Designing a nanobody against a DUF7660 domain-containing protein

The target is a DUF7660 domain-containing protein from Rhizobiaceae.

Target sequence: MNIESVIDQQSFLEYLASIRTDFESGAVRWENTDLASYLEAMSAWLKDSAPQSEANPWKLAAFLLQAGAFYE

Starting nanobody, numbered sequentially along the chain rather than by an antibody scheme: QWQLVESGGGLVQAGGSLRLSCTASGFTLAIYKAGWYRQTAGNEREWVAFILPLGTTEYADSVKGRFTISRDNAKNTVYLQMNSLKPEDTAVYYCATSRRRGTGPIPDNAYWGQGTPVTVSS

Predicted starting complex, target first:
Amino acid sequence: MNIESVIDQQSFLEYLASIRTDFESGAVRWENTDLASYLEAMSAWLKDSAPQSEANPWKLAAFLLQAGAFYE
Amino acid sequence: QWQLVESGGGLVQAGGSLRLSCTASGFTLAIYKAGWYRQTAGNEREWVAFILPLGTTEYADSVKGRFTISRDNAKNTVYLQMNSLKPEDTAVYYCATSRRRGTGPIPDNAYWGQGTPVTVSS
């Protein structure tokens, strides 16, 4: 699912399901595969990306999920 | 490995337009800051524009109103639309992103493409 399409709760839930499926299938290899590393990557990304004025909160949440998985 | 490949450069008359592309491979560009720089012979690279993950853009004063940076996350690509080109825009244009984690604007540890030459003739 294209992250740019996330604008509301429904599209966020669809995005969340898609990344779960990608992880479970092994089709996409995450950089951060334990919870501590995942949470740390989300925090680092948000700190590095501030300020985020006028960001849609659902889109921001989708970016955080992607950053948790892949931000190095 | 992380790779950035620029394309779209060439020769154009003053007043003309060009669209540069920068395609990333080996990583998801969407979650990283991305930007364009340019360099003329004997000079340091000059910042042109950058775009943040959620769409905030900034431009150098010399290009503001003429250049537009954008990205297409589905194609893992950043663009620079250059309009109203002037001979002083002649340079090699580089796309750049943070190598991995970084703070602030695109920093000294930026990851760079190979460059695409742009020549604007009078």

Every structure and outcome here is a computed prediction, with no experimental confirmation.

1. Could L52F, in CDR2, boost the binder's affinity for the target? Result: Yes, it is predicted to boost binding. The leucine only grazes target S49, whereas the phenylalanine rests against target A50, so the larger ring probably reaches this target loop more easily. Elsewhere, binder W2 and Y32 gain contacts with target E72, and binder R100 takes over from R101 in a salt bridge to target E40. These shifts may contribute too. L52F is carried forward.

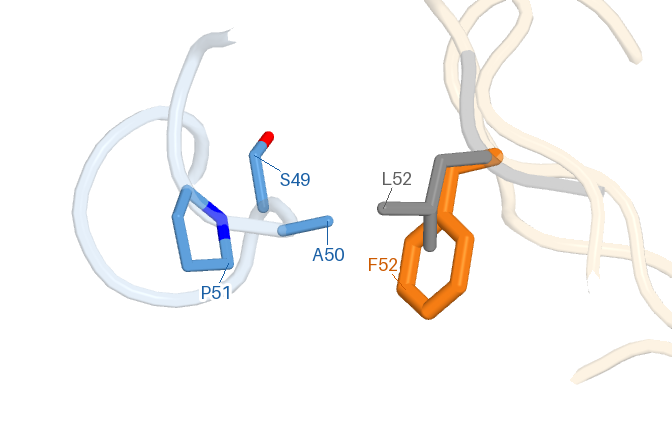
L52F beside target S49, A50 and P51, with the old side chain in gray, the new one in orange and target residues in blue. Only one of the repeated predictions is pictured each time, with dashes for its possible hydrogen bonds; a bond that most other predictions lack is treated as absent in the text.

2. Where does Y32N, in CDR1, stand relative to the best design so far? Result: Far behind in predicted binding. The tyrosine lies against target Y71 and hydrogen-bonds to the backbone of target E72, while the asparagine makes no lasting contact. Asparagine can form hydrogen bonds, but it seems to lack the reach and broad ring needed here. Binder W2 also loses target E72, and the salt bridge to target E40 passes from binder R100 back to R101. Y32 stays.

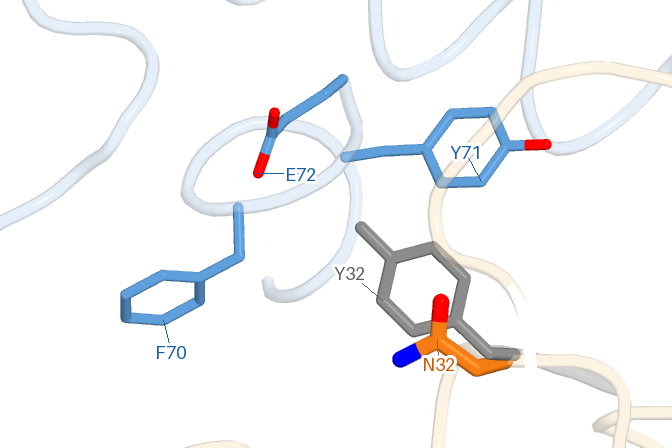
Y32N with target F70, Y71 and E72.

3. Does Y32N together with the CDR2 mutation P53F reduce the binder's affinity? Result: Yes, predicted affinity falls sharply. In the best design so far, binder Y32 engages target Y71 and E72, and binder P53 sits against target W45 and F63. The mutant cannot be placed reliably on the target, so there are no new contacts to interpret. Since Y32N alone already causes a large drop, the effect of P53F remains unknown. Neither is kept.

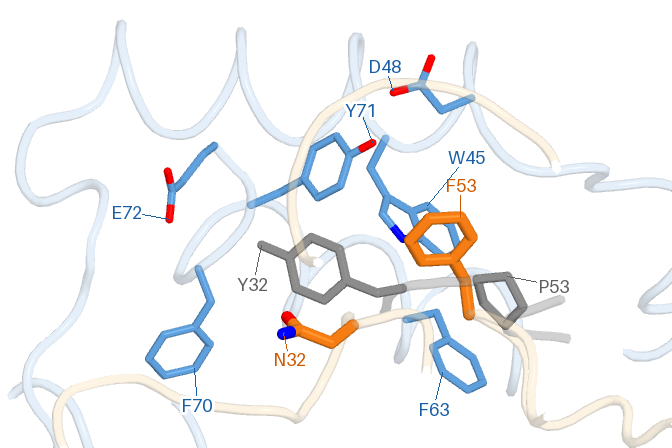
P53F and Y32N with target W45, D48, F63, F70, Y71 and E72.

4. Do F52R in CDR2 and S98D in CDR3 make the binder–target association less stable? Result: Yes, the modelled association becomes less stable. The phenylalanine's packing against target A50 gives way to an arginine that only brushes target D48 and A50, and binder P53 loses target F63. Binder position 98 has no steady contact as either serine or aspartate. Lost packing in CDR2 is a plausible cause, but the two mutations cannot be separated, and both are dropped.

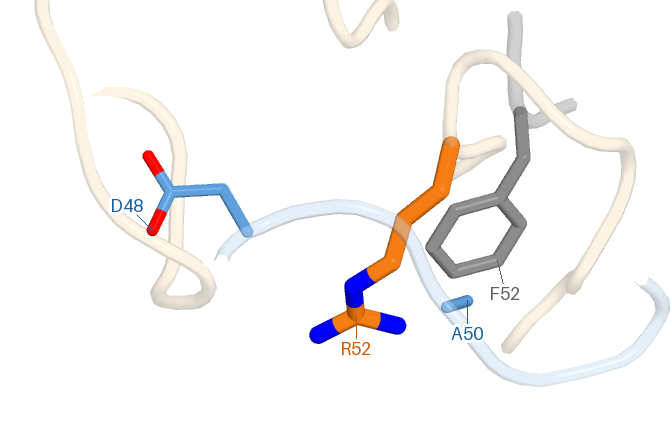
F52R with target D48 and A50.

5. Could F52T in CDR2, combined with R99K in CDR3, strengthen binding? Result: No, the pair is predicted to weaken it. The short threonine has no lasting hold on the target, and binder P53 again loses target F63. The lysine keeps the arginine's contact with target E72 and adds a salt bridge to it, although binder W2 and Y32 lose their links to that residue. Removing the ring at binder position 52 may again be costly, but this design does not isolate it. Neither mutation is kept.

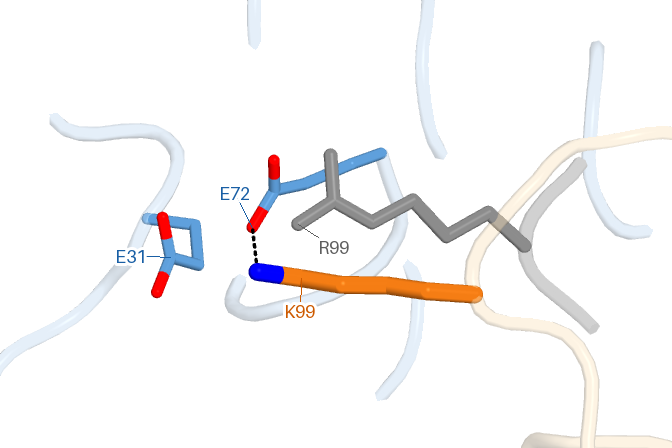
R99K with target E31 and E72.

6. How does Y32H, in CDR1, compare with the best design so far? Result: It falls behind in predicted binding. Histidine is aromatic, yet it keeps neither the tyrosine's packing on target Y71 nor its hydrogen bond to the backbone of target E72. Binder W2 and R99 also come away from target E72. The loss is milder than with asparagine, which suggests that a smaller ring is only a partial substitute for tyrosine's length and hydroxyl group. Y32 stays.

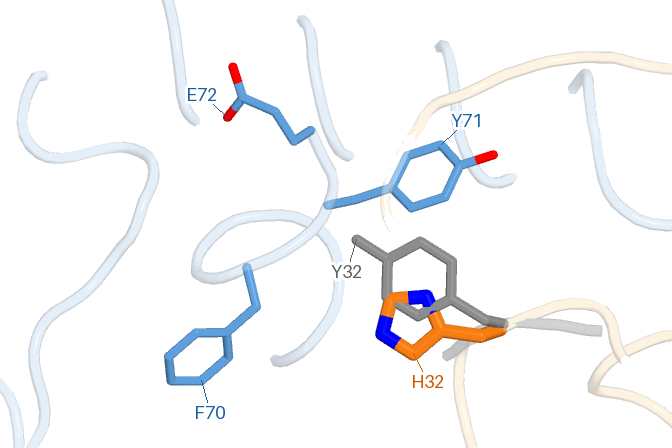
Y32H with target F70, Y71 and E72.

7. Do R101G and T103P, both in CDR3, reduce the binder's affinity? Result: No, predicted affinity increases. The arginine only skims target D48, whereas the glycine hydrogen-bonds to it through its backbone. Neither threonine nor proline at binder position 103 makes a steady contact in this comparison. Glycine allows unusual backbone angles and proline restricts motion, so together they may shape the loop to suit the target. Neither can take the credit alone, and both are carried forward with L52F.

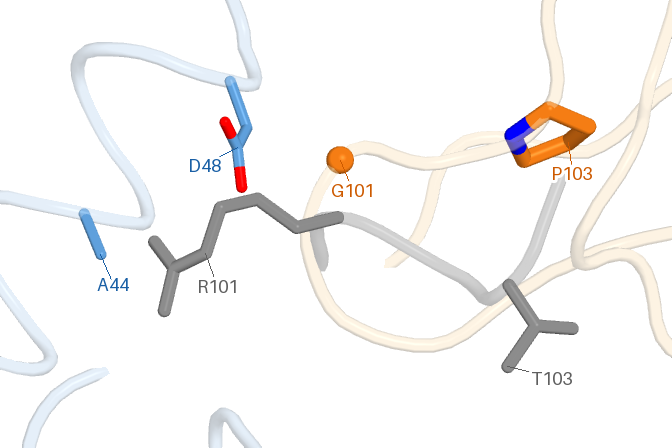
R101G and T103P with target A44 and D48.

8. Do T56K in CDR2 and R100A in CDR3 make the association less stable? Result: Yes, it is predicted to be less stable. Binder R100 forms a salt bridge with target E40, lies against target A44, Y71 and E72, and hydrogen-bonds to the backbone of the latter two. Alanine offers only a backbone hydrogen bond to target Y71, and binder F52 also slips off target S49 and A50. Binder position 56 merely trades a glancing touch on target P51 for one on target Q52. Losing the arginine looks the likelier cause, though it is not isolated here. Both mutations are dropped.

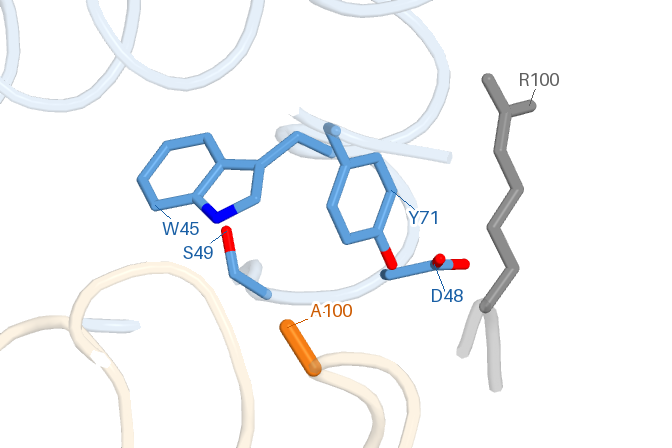
R100A with target W45, D48, S49 and Y71, the old binder laid onto the new pose.

9. Could I31V, in CDR1, boost binding? Result: No, it is expected to reduce binding. Valine keeps the isoleucine's backbone hydrogen bond to target W45 and still meets target Q66, F70 and Y71, so the local contacts do not explain the loss. A side chain one carbon smaller may fill this largely aromatic patch less snugly. Farther away, binder N73 loses its packing on target E4, and binder R100 its backbone hydrogen bond with target E72. I31 stays.

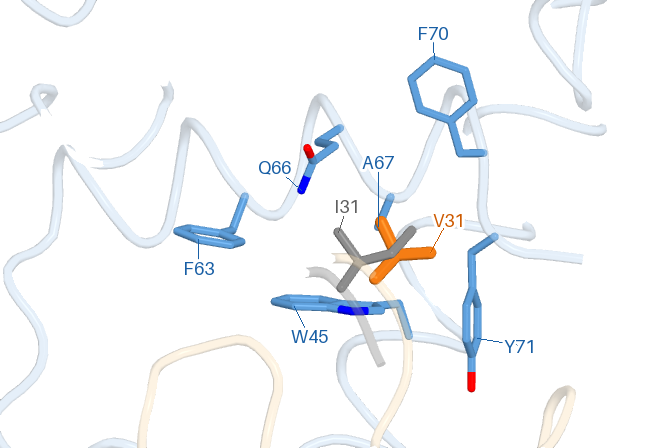
I31V with target W45, F63, Q66, A67, F70 and Y71.

10. Where does the CDR3 mutation R99K, on its own, stand against the best design so far? Result: About level in predicted binding. Arginine and lysine both lie against target E72 and form a salt bridge with it, so either long, positive side chain appears to serve. This points toward F52T as the trouble in design 5, although CDR3 has changed since then. R99K is not adopted.

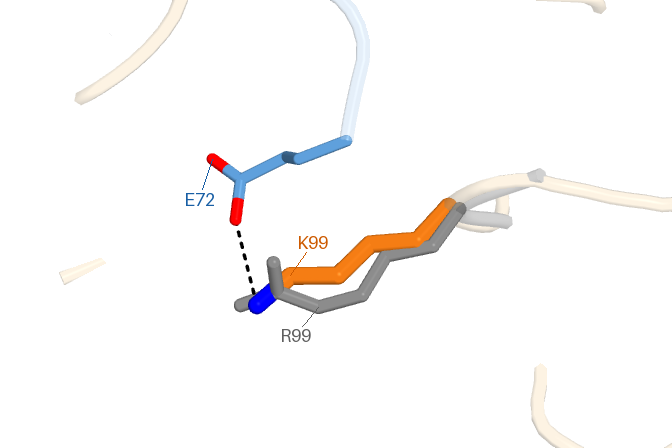
R99K with target E72.

11. Does L29F, in CDR1, reduce the binder's affinity? Result: No, computed affinity increases. Neither leucine nor phenylalanine holds a contact with the target, but their neighbors gain some: binder T28 settles against target Q66 and F70, and binder I31 against target A67. The benefit is probably indirect, with the larger side chain adjusting how CDR1 sits on the nanobody and faces the target helix. L29F is carried forward.

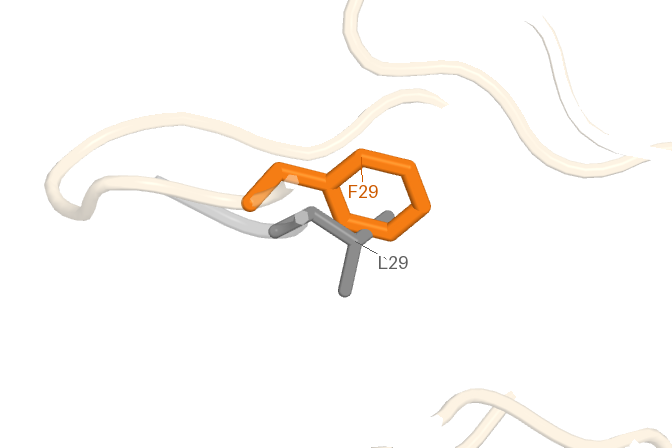
L29F, with no target residue close enough to be drawn.

12. Does A30L, in CDR1, make the association less stable? Result: No, predicted stability is about the same. Alanine scarcely reaches target I3, F63 and Q66, while leucine packs against them. Binder T28, however, loses target Q66, which may offset the gain. Added hydrophobic contact does not automatically improve a design, and A30 stays.

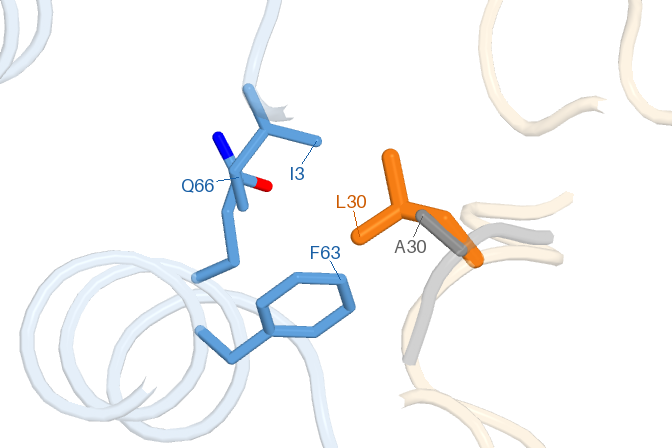
A30L with target I3, F63 and Q66.

13. Could P53G, in CDR2, strengthen binding? Result: No, it is predicted to weaken binding greatly. The proline ring nestles against target W45 and F63, whereas glycine makes only faint contact with target F63. Binder I31 and L54 pick up contacts on this aromatic patch, but binder T28 and I31 lose target F70. Proline probably supplies both a compact nonpolar surface and a firm loop shape, and glycine offers neither. P53 stays.

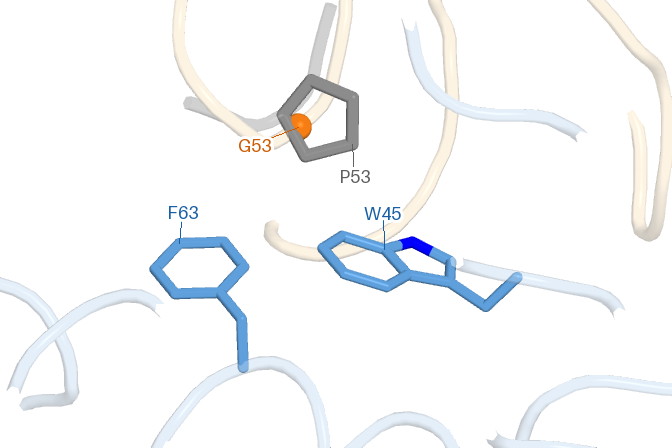
P53G with target W45 and F63.

14. How does D108E, in CDR3, compare with the best design so far? Result: It is roughly level in predicted binding. Neither acidic side chain engages the target steadily, and the charge is unchanged. Contacts shuffle elsewhere, with binder I31 gaining packing on target W45 and binder F52 losing target A50, for example, but the changes appear to balance out. D108E is not adopted.

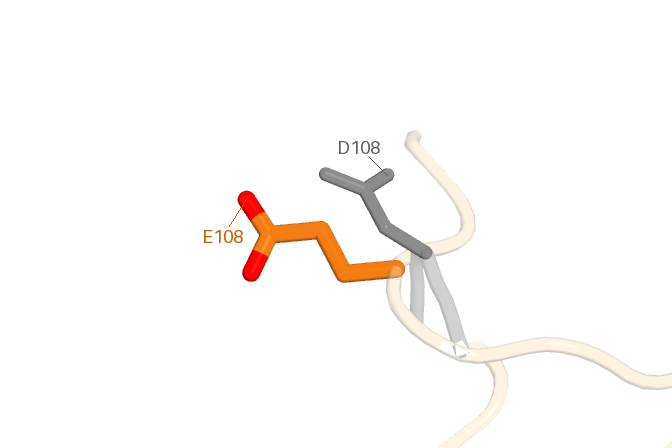
D108E, with no target residue close enough to be drawn.

15. Does G101N, in CDR3, reduce the binder's affinity? Result: Yes, predicted affinity decreases. In the best design so far, the glycine only lightly touches target D48 and Y71. Asparagine presses against target D48, hydrogen-bonds to target S49 and uses its backbone to bond to target Y71. Yet binder W2 and Y32 lose target E72, and binder L54 loses target Q52. Making room for a side chain here may disturb the wider interface, which would also fit the gain when arginine was replaced in design 7. G101 stays.

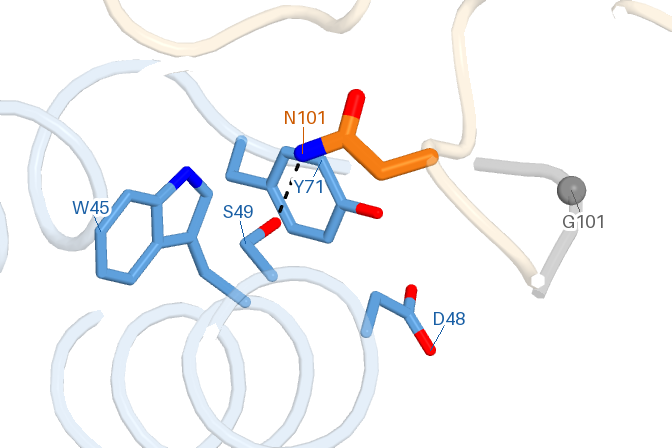
G101N with target W45, D48, S49 and Y71, the old binder laid onto the new pose.

16. Does R100K, in CDR3, make the association less stable? Result: Yes, the modelled association becomes less stable. Lysine keeps the positive charge but only grazes target Y71. Gone are the arginine's salt bridge to target E40, its packing on target A44, Y71 and E72, and its hydrogen bonds to the target backbone. Together with design 8, this suggests that the site needs arginine's reach and its flat, hydrogen-bonding guanidinium group. R100 stays.

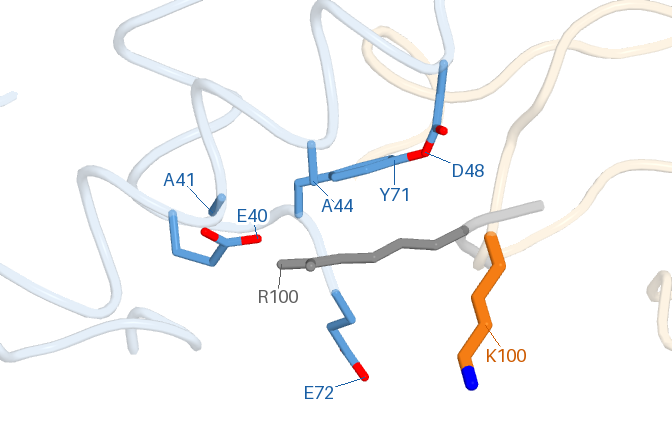
R100K with target E40, A41, A44, D48, Y71 and E72.

The best design overall is design 11, which carries L29F, L52F, R101G and T103P. Its predicted binding is far better than that of the starting nanobody, and its interface is modelled with moderate confidence.

Final sequence: QWQLVESGGGLVQAGGSLRLSCTASGFTFAIYKAGWYRQTAGNEREWVAFIFPLGTTEYADSVKGRFTISRDNAKNTVYLQMNSLKPEDTAVYYCATSRRGGPGPIPDNAYWGQGTPVTVSS

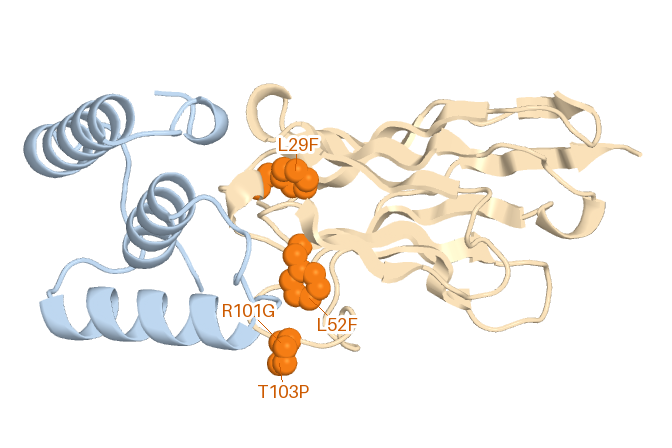
The whole final complex, with the target in pale blue, the binder in pale orange and the side chains that differ from the start as orange spheres.

The predictions favor a binder that covers the target's aromatic residues W45, F63, F70 and Y71 and offers polar partners to its acidic E40, D48 and E72. In CDR1, that means isoleucine at position 31 against target Q66, A67, F70 and Y71, and tyrosine at 32 to reach target Y71 and the backbone beside it. Phenylalanine at binder position 29 seems to support this loop indirectly. In CDR2, they favor phenylalanine at 52 against target S49 and A50, and proline at 53 against target W45 and F63. Binder L54 extends that packing, though no substitute for it is tested.

In CDR3, the predictions favor arginine at 100 to span target E40, A44, Y71 and E72, along with glycine at 101 paired with proline at 103. Binder position 99 accepts arginine or lysine, while leucine at 30 and glutamate at 108 bring no clear gain. The changes to avoid in the binder are smaller side chains at 31, 32 and 53, loss of the ring at 52, and added bulk at 101. At 100, even a substitute with the same charge is predicted to weaken binding.